# An antibody Fv modelled against a bacterial DUF1844 domain-containing protein

The starting design is a 226-residue antibody Fv that lies across a largely helical surface of its target, a bacterial DUF1844 domain-containing protein. All structures and outcomes here are computed predictions, and real binding may differ.

Target: MTTDKRQDKDCDCAPGMIKKDGKCVMPEVSFASFFMALNTSAFYHLGEIADPVSGKTHKDPLMAKHTIDTMAMLQEKTRGNVSAEEAELIENSIYDLKMRYVKLTSEPE

Starting design: VH: QVQLVQSGAEVKKPGASVKVSCKAFGYTFTGYYIHWVRQAPGQGLEWVGWINPSTGATNYAQKFQGRVTMTRDTSISTAYMELSRLRSDDTAVYYCAREDNITLYLDIWGQGTMVTVSS VL: DIQMTQSPSSVSASVGDRVTIACRASESGDIIVNWYQQRPGKAPQLLIYADRNLHSGVPSRFSGSGSGTDFTLTINSLQPEDFATYYCQQIHGPTWTFGGGTKLEIK

Folding the sequences together gives this model.
Amino acid sequence: MTTDKRQDKDCDCAPGMIKKDGKCVMPEVSFASFFMALNTSAFYHLGEIADPVSGKTHKDPLMAKHTIDTMAMLQEKTRGNVSAEEAELIENSIYDLKMRYVKLTSEPE
Amino acid sequence: QVQLVQSGAEVKKPGASVKVSCKAFGYTFTGYYIHWVRQAPGQGLEWVGWINPSTGATNYAQKFQGRVTMTRDTSISTAYMELSRLRSDDTAVYYCAREDNITLYLDIWGQGTMVTVSS
Amino acid sequence: DIQMTQSPSSVSASVGDRVTIACRASESGDIIVNWYQQRPGKAPQLLIYADRNLHSGVPSRFSGSGSGTDFTLTINSLQPEDFATYYCQQIHGPTWTFGGGTKLEIK
Repeated sequence: MTTDKRQDKDCDCAPGMIKKDGKCVMPEVSFASFFMALNTSAFYHLGEIADPVSGKTHKDPLMAKHTIDTMAMLQEKTRGNVSAEEAELIENSIYDLKMRYVKLTSEPE
Repeated sequence: QVQLVQSGAEVKKPGASVKVSCKAFGYTFTGYYIHWVRQAPGQGLEWVGWINPSTGATNYAQKFQGRVTMTRDTSISTAYMELSRLRSDDTAVYYCAREDNITLYLDIWGQGTMVTVSS
Repeated sequence: DIQMTQSPSSVSASVGDRVTIACRASESGDIIVNWYQQRPGKAPQLLIYADRNLHSGVPSRFSGSGSGTDFTLTINSLQPEDFATYYCQQIHGPTWTFGGGTKLEIK
């Protein structure tokens, strides 16, 4: 949550919003944007992106696997109800995450 | 009991197409990618591509792009590979193989299908 | 496509010898390398997955190592059953690529 943005005059949008035609709006809801939020969560658990508060990375292989499994479940439940572009994005994202998970859990200490 | 059983040997002329089948037993077919790998007589292994049986998504090696089509029929737990515009250098044993769903490797291989292309 | 250069193409060795087989990926990046053994007339069998992990039932005389673009399979004390052809196999993104193979023969 941002501070009072009216007092800063140049007013950037609150976190999670985008500027469109001079107004702050929420991003369009789409299956792709929701799915990419899950992808980002998996990246966080894999240690690929840092915690925005602490600036540190951490690795949680159990949560990474759980997130990947959730994405795979959603892929199955939406079979036949996504665009070709969405299907490709989903397939490639899950496969990439599996590769990263295997590298993480197979590393020597 | 987990196994992949492939269709029998094929003899084809140049320019024809061949469709090899790979039937899965003893596991949930849609839970594992199926790969196709070929081996010409006396030669090494060559990856052809994979299919995700759940979604039908495919990825082909560049060499086969435009000539190979991988499909599946989930109602009978069977994957297919069709190779068109056959040439004599497509003569090979064609294997199907299952990708492990956690640790990306090929853990179960079919018995292989010999495809002979001769005039 | 990404290439996987495997060397040597053949090696002659005696029972008890130590043999090292190398593979080099043509591009850097996050890749996974698996190793397979193939006996004549048989389908390949997995030996090593994800660079260095022994598959279930594989003897400890086999080991894998490497990172980046350079990977090796080592057999520390050859046994008669080890005379076969060995393949490395790379995964880079959704694409899989086999090395050209190394035929291990009895000297």

Numbering is sequential along each chain. Binder residues are labelled heavy or light, and all others belong to the target.

Heavy Tyr33, heavy Asn52 and heavy Thr55 converge on target Glu91 with hydrogen bonds, while heavy Glu99 and light Trp96 bond to target Tyr95. Heavy Leu104 and light Ile32 cover Met99 and Val102, and light Asp51 forms a salt bridge with Lys103. Each candidate is made from, and compared with, the parent sequence, meaning the best design so far. Only improvements are carried forward.

## The CDR2 loops

In the heavy N52T variant, the predicted interaction with the target is weakened. The asparagine rests against Glu91 and hydrogen-bonds to it, whereas the threonine cannot be placed reliably. Its shorter reach may put that bond out of range.

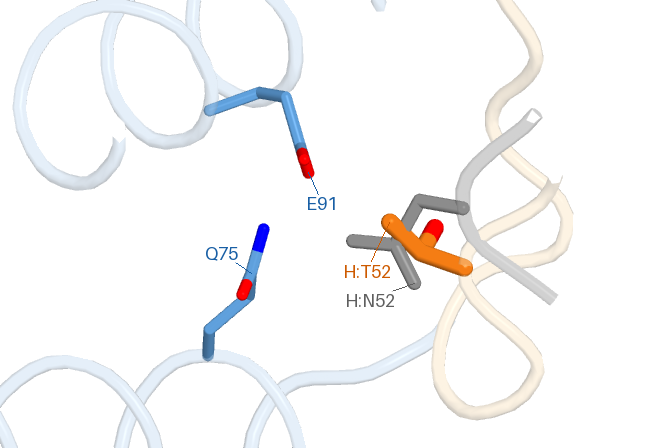
Heavy N52T, with the old side chain in gray, the new one in orange, and target Gln75 and Glu91 in blue. Only one of the repeated predictions is pictured each time, with dashes for its possible hydrogen bonds; the discussion ignores those that don't recur across predictions.

Heavy A57Y raises the predicted affinity and enters the parent sequence. Alanine touches only Glu91, but tyrosine extends to Glu88, roughly one helical turn away. The broad ring probably helps by covering more of the helix.

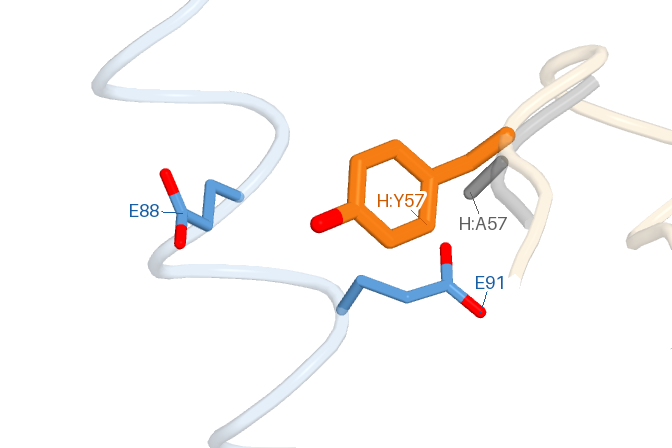
Heavy A57Y beside target Glu88 and Glu91.

The expected effect of heavy S54A is that binding gets neither stronger nor weaker. Removing the hydroxyl turns a hydrogen bond to Glu76 into a simple packing contact, and the backbone bond to Arg79 survives. The hydroxyl appears dispensable, although serine stays in the parent sequence.

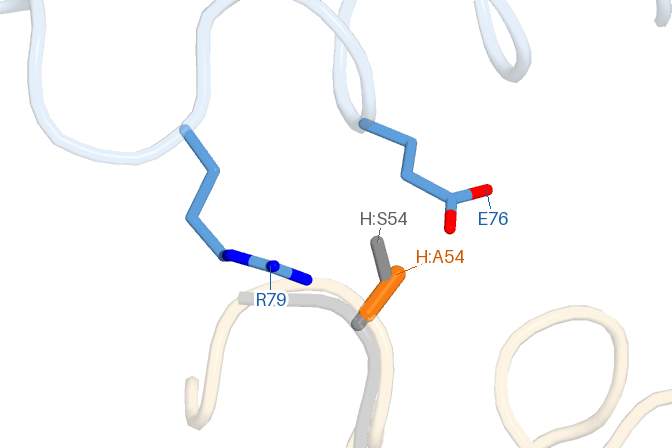
Heavy S54A beside target Glu76 and Arg79.

As far as predicted binding goes, light R52E is detrimental. Arginine lies against Pro108, which glutamate only grazes, and heavy-chain packing around Glu88 and Glu91 also shifts. Because Pro108 sits between Glu107 and Glu109, the new negative charge may be repelled.

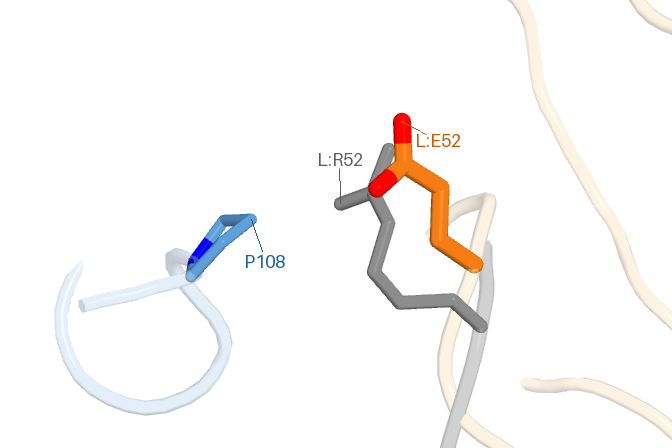
Light R52E beside target Pro108.

## CDR-L3 and CDR-H2 around target Glu91

In the light P94M variant, the modelled interaction is strengthened, and the change is kept. Proline scarcely reaches Tyr95, whereas methionine settles against both Asn92 and Tyr95, plausibly filling a gap with its flexible side chain. Elsewhere, heavy Asn101 gains a backbone hydrogen bond to Lys98, and heavy Ile102 meets Ile68.

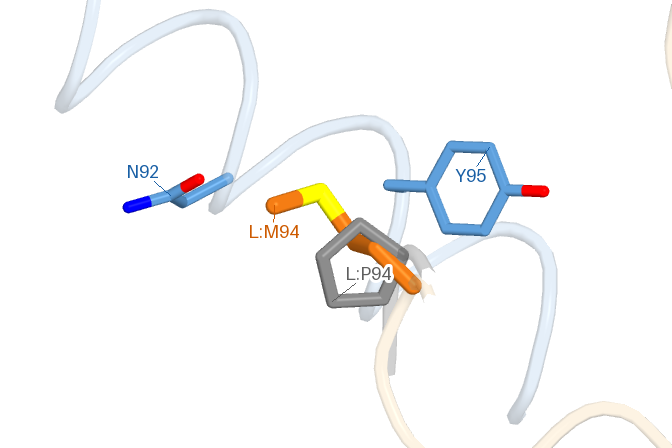
Light P94M beside target Asn92 and Tyr95.

Heavy T55I increases the computed affinity and is carried forward. Isoleucine gives up the hydrogen bond to Glu91 but keeps contact with Gln75 and adds Arg79, both of which have nonpolar stems. Nearby, heavy Asn52 gains a bond to Gln75, heavy Tyr33 and heavy Tyr57 pack more widely, and heavy Ser54 loses its bond to Glu76. The improved fit seems to outweigh the lost bonds.

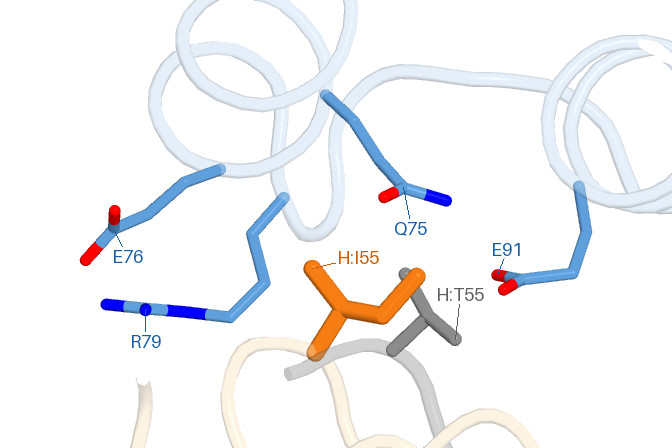
Heavy T55I among target Gln75, Glu76, Arg79 and Glu91.

The predicted effect of light M94T is that binding gets weaker. Methionine now spans Glu91, Asn92 and Tyr95, but threonine reaches only Tyr95, and heavy Ile102 leaves Ile68. Together with the proline result, this suggests that length matters here.

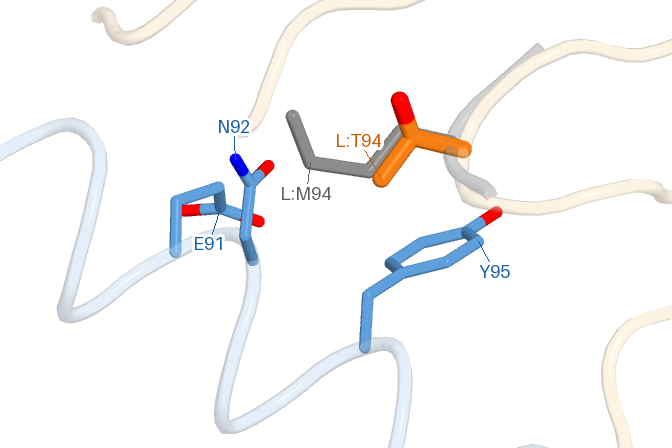
Light M94T beside target Glu91, Asn92 and Tyr95.

## The CDR3 loops and their neighbours

For modelled binding, heavy N101S is neutral. Both residues hydrogen-bond to Lys98 through the backbone, which probably explains why the exchange matters little.

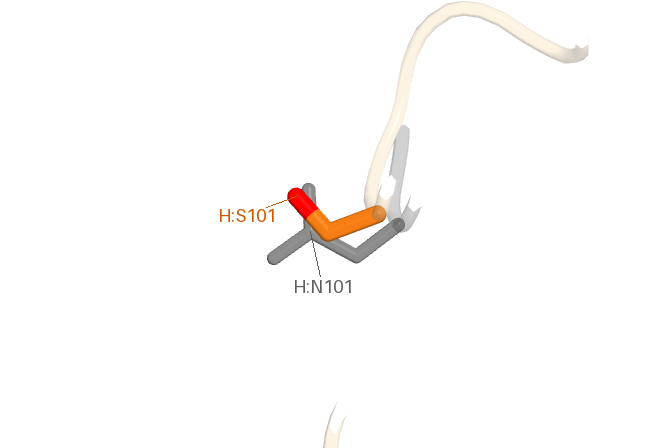
Close-up of heavy N101S.

In the light H92Y variant, the predicted interaction is preserved. Neither histidine nor tyrosine makes lasting contact with the target, so the larger ring apparently has nothing to engage.

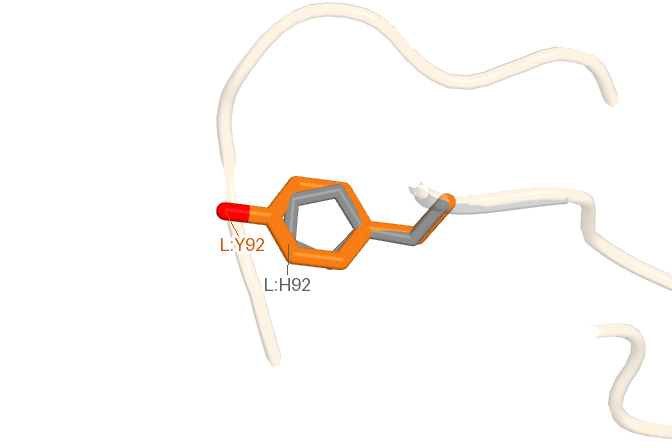
Close-up of light H92Y.

Together, heavy W50Q + heavy I102Y + heavy T103M + light I32L lower the expected affinity. Heavy Trp50 covers Glu91 and Tyr95, whereas glutamine merely brushes Tyr95. Heavy Tyr102 adds contacts with Lys65 and Lys98 and a hydrogen bond to Asp69, while heavy Met103 and light Leu32 retain their predecessors' partners. Elsewhere, heavy Asn52 loses its bond to Gln75. Removing the tryptophan ring may outweigh the gains, but no change is isolated.

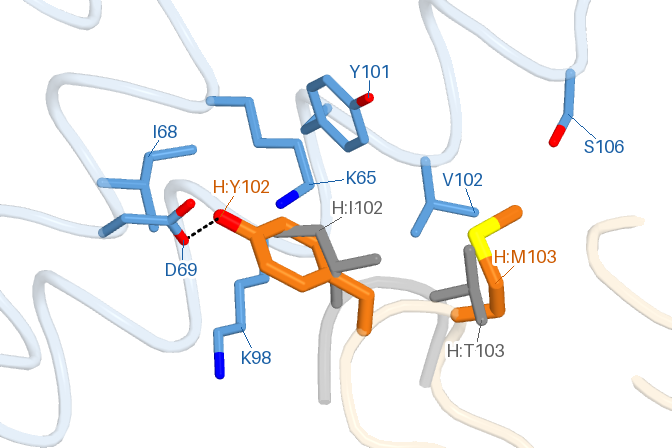
Heavy I102Y + heavy T103M among target Lys65, Ile68, Asp69, Lys98, Tyr101 and Val102.

## The central site and its light-chain flank

In terms of computed binding, heavy I55T + light D51E + light H92Y + light M94T is detrimental. Heavy Thr55 recovers its bond to Glu91 but leaves Arg79, and light Thr94 loses Glu91 and Asn92. Light Glu51 maintains the salt bridge to Lys103, and light Tyr92 again finds no steady partner. Each threonine is already disfavored in a single-change comparison, making these two the probable causes.

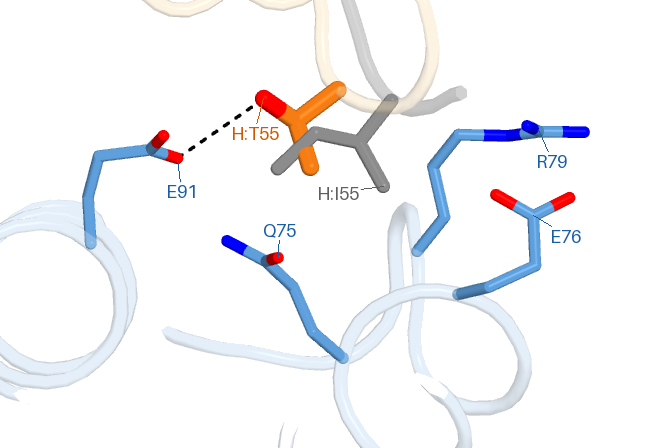
Heavy I55T among target Gln75, Glu76, Arg79 and Glu91.

In the heavy Y33V variant, the modelled interaction is weakened. Tyrosine hydrogen-bonds to Glu91 and lies against both Glu91 and Tyr95, while valine holds neither. Heavy Glu99 also loses its hold on Tyr95, suggesting that the ring helps organize neighbouring contacts. New contacts with Glu76 and Pro108 do not appear to compensate.

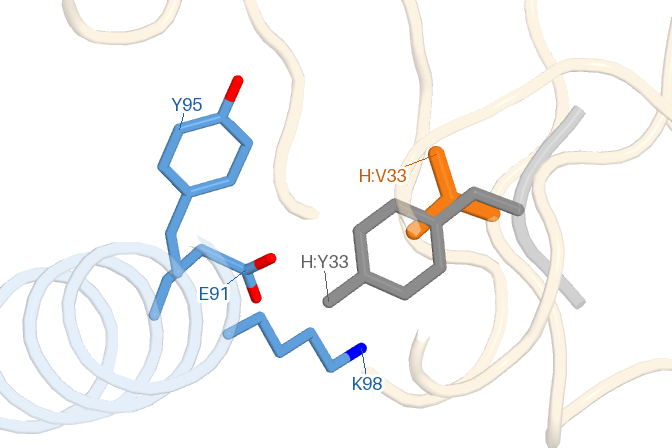
Heavy Y33V beside target Glu91, Tyr95 and Lys98.

The combination heavy N52Y + heavy Y57H + heavy I102M + light I32F reduces the predicted affinity. Heavy Tyr52 touches Gln75 but lacks the asparagine's bonds to Gln75 and Glu91. Heavy His57 bonds to Glu91 while giving up Ala87 and Glu88. Heavy Met102 adds Lys65, light Phe32 loses Lys103, and heavy Trp50 comes away from Glu91 and Tyr95. Disruption around Glu91 is a plausible cause, though the individual effects cannot be separated.

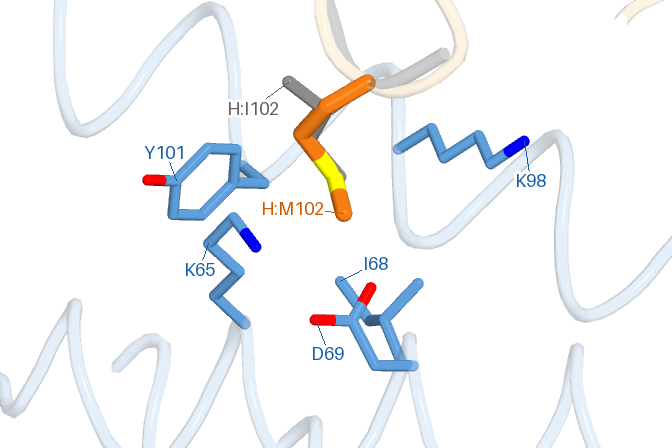
Heavy I102M among target Lys65, Ile68, Asp69, Lys98 and Tyr101.

The expected effect of heavy H35R is that binding gets weaker. Arginine forms a hydrogen bond to Tyr95, which histidine hardly reaches. However, heavy Tyr33 loses its packing against Glu91, heavy Trp50 leaves Tyr95, and heavy Asn101 loses its backbone bond to Lys98. The long, charged side chain may crowd an already well-fitted site.

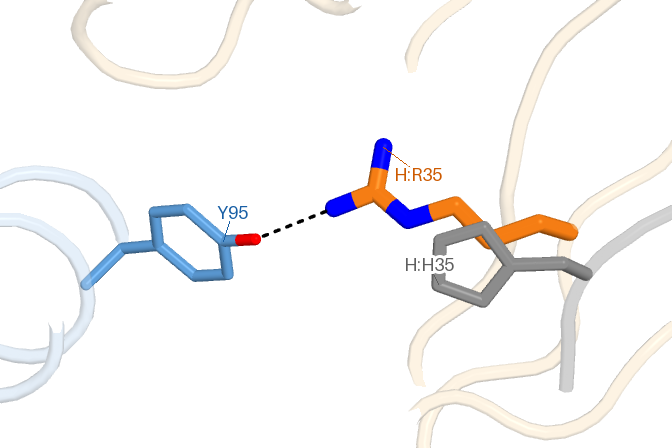
Heavy H35R beside target Tyr95.

## The rim of the interface

As far as predicted binding goes, heavy S54A + heavy N101S + heavy T103L + light I31M is beneficial, and all four changes enter the parent sequence. Heavy Leu103 covers Tyr101 and Val102, where threonine meets only Val102, and light Tyr49 also comes to rest on Val102. Heavy Ala54 adds contact with Glu76, and both it and heavy Ser101 keep their backbone bonds. Light Met31 loses the backbone bond to Lys103 and only skims the target. The first two changes are neutral alone in earlier candidates, so the leucine's wider nonpolar contact is an attractive explanation, but no candidate tests it separately.

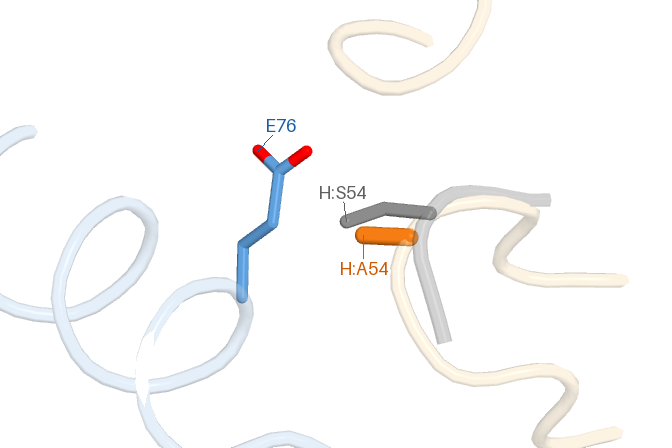
Heavy S54A beside target Glu76.

In the light H92R variant, the computed interaction is preserved. Arginine, like histidine and tyrosine, makes no persistent contact. Light Asp30 comes close to the similarly charged target Asp96, without evident cost.

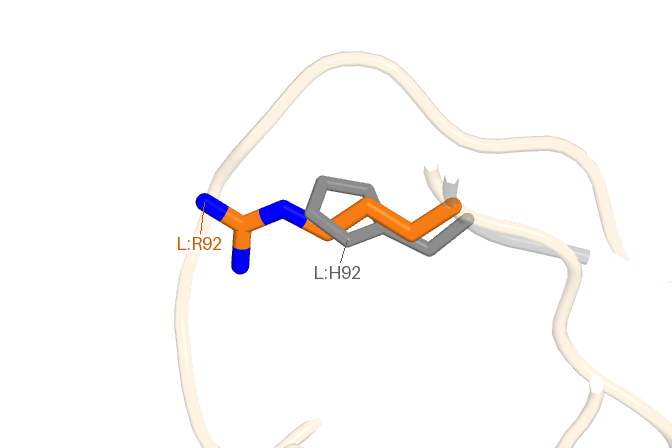
Close-up of light H92R.

Heavy I55M + heavy L103Q + light Y49K + light N53Q lowers the predicted affinity sharply. Heavy Gln103 loses Tyr101, and light Lys49 loses Val102. Light Gln53 trades hydrogen bonds to Ser106 and the Glu107 backbone for one to the Thr105 backbone. Heavy Met55 adds Glu76, but neighbouring contacts with Gln75, Glu88 and Glu91 are lost. Placing polar side chains against the nonpolar patch at Tyr101 and Val102 may contribute, despite new light-chain bonds to Lys103, but the drop cannot be assigned to one change.

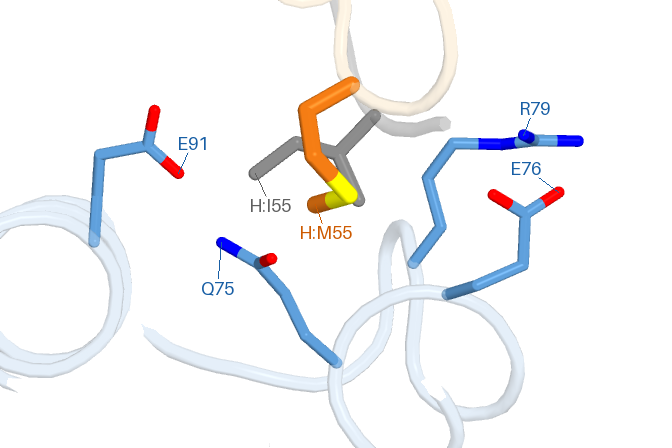
Heavy I55M among target Gln75, Glu76, Arg79 and Glu91.

## The interface as a whole

The best design carries heavy S54A + T55I + A57Y + N101S + T103L and light I31M + P94M. It is predicted to bind far better than the starting design, and its interface is modelled with confidence.

Final design: VH: QVQLVQSGAEVKKPGASVKVSCKAFGYTFTGYYIHWVRQAPGQGLEWVGWINPAIGYTNYAQKFQGRVTMTRDTSISTAYMELSRLRSDDTAVYYCAREDSILLYLDIWGQGTMVTVSS VL: DIQMTQSPSSVSASVGDRVTIACRASESGDMIVNWYQQRPGKAPQLLIYADRNLHSGVPSRFSGSGSGTDFTLTINSLQPEDFATYYCQQIHGMTWTFGGGTKLEIK

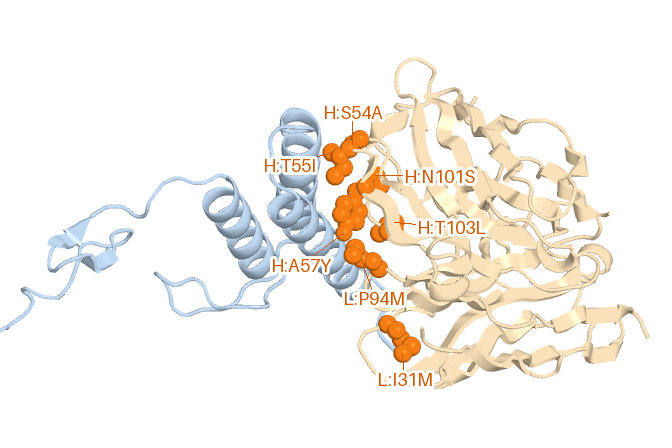
The final complex, with the target in pale blue, the binder in pale orange, and side chains that differ from the start as orange spheres.

The predictions favor a binder centred on target Glu91 and Tyr95. Aromatic rings at heavy Tyr33 and heavy Trp50 cover this pair, while heavy Tyr33, heavy Asn52, heavy Glu99 and light Trp96 supply hydrogen bonds. The clearest gains come from extending the packing around this core, with a branched nonpolar residue at heavy Ile55, a large ring at heavy Tyr57 and a long, flexible side chain at light Met94.

A second patch, formed by target Met99, Tyr101 and Val102, appears to favor nonpolar cover from heavy Ile102, heavy Leu103, heavy Leu104, light Ile32 and light Tyr49, although that evidence rests on contacts and combined changes. Heavy positions 54 and 101 and light position 92 tolerate the substitutions tried.

The predictions argue against shrinking heavy Tyr33 or light Met94, replacing heavy Asn52, introducing arginine at heavy position 35, or putting a negative charge at light position 52 near the target's acidic tail. Throughout, they favor a well-packed core over an extra hydrogen bond that disturbs it.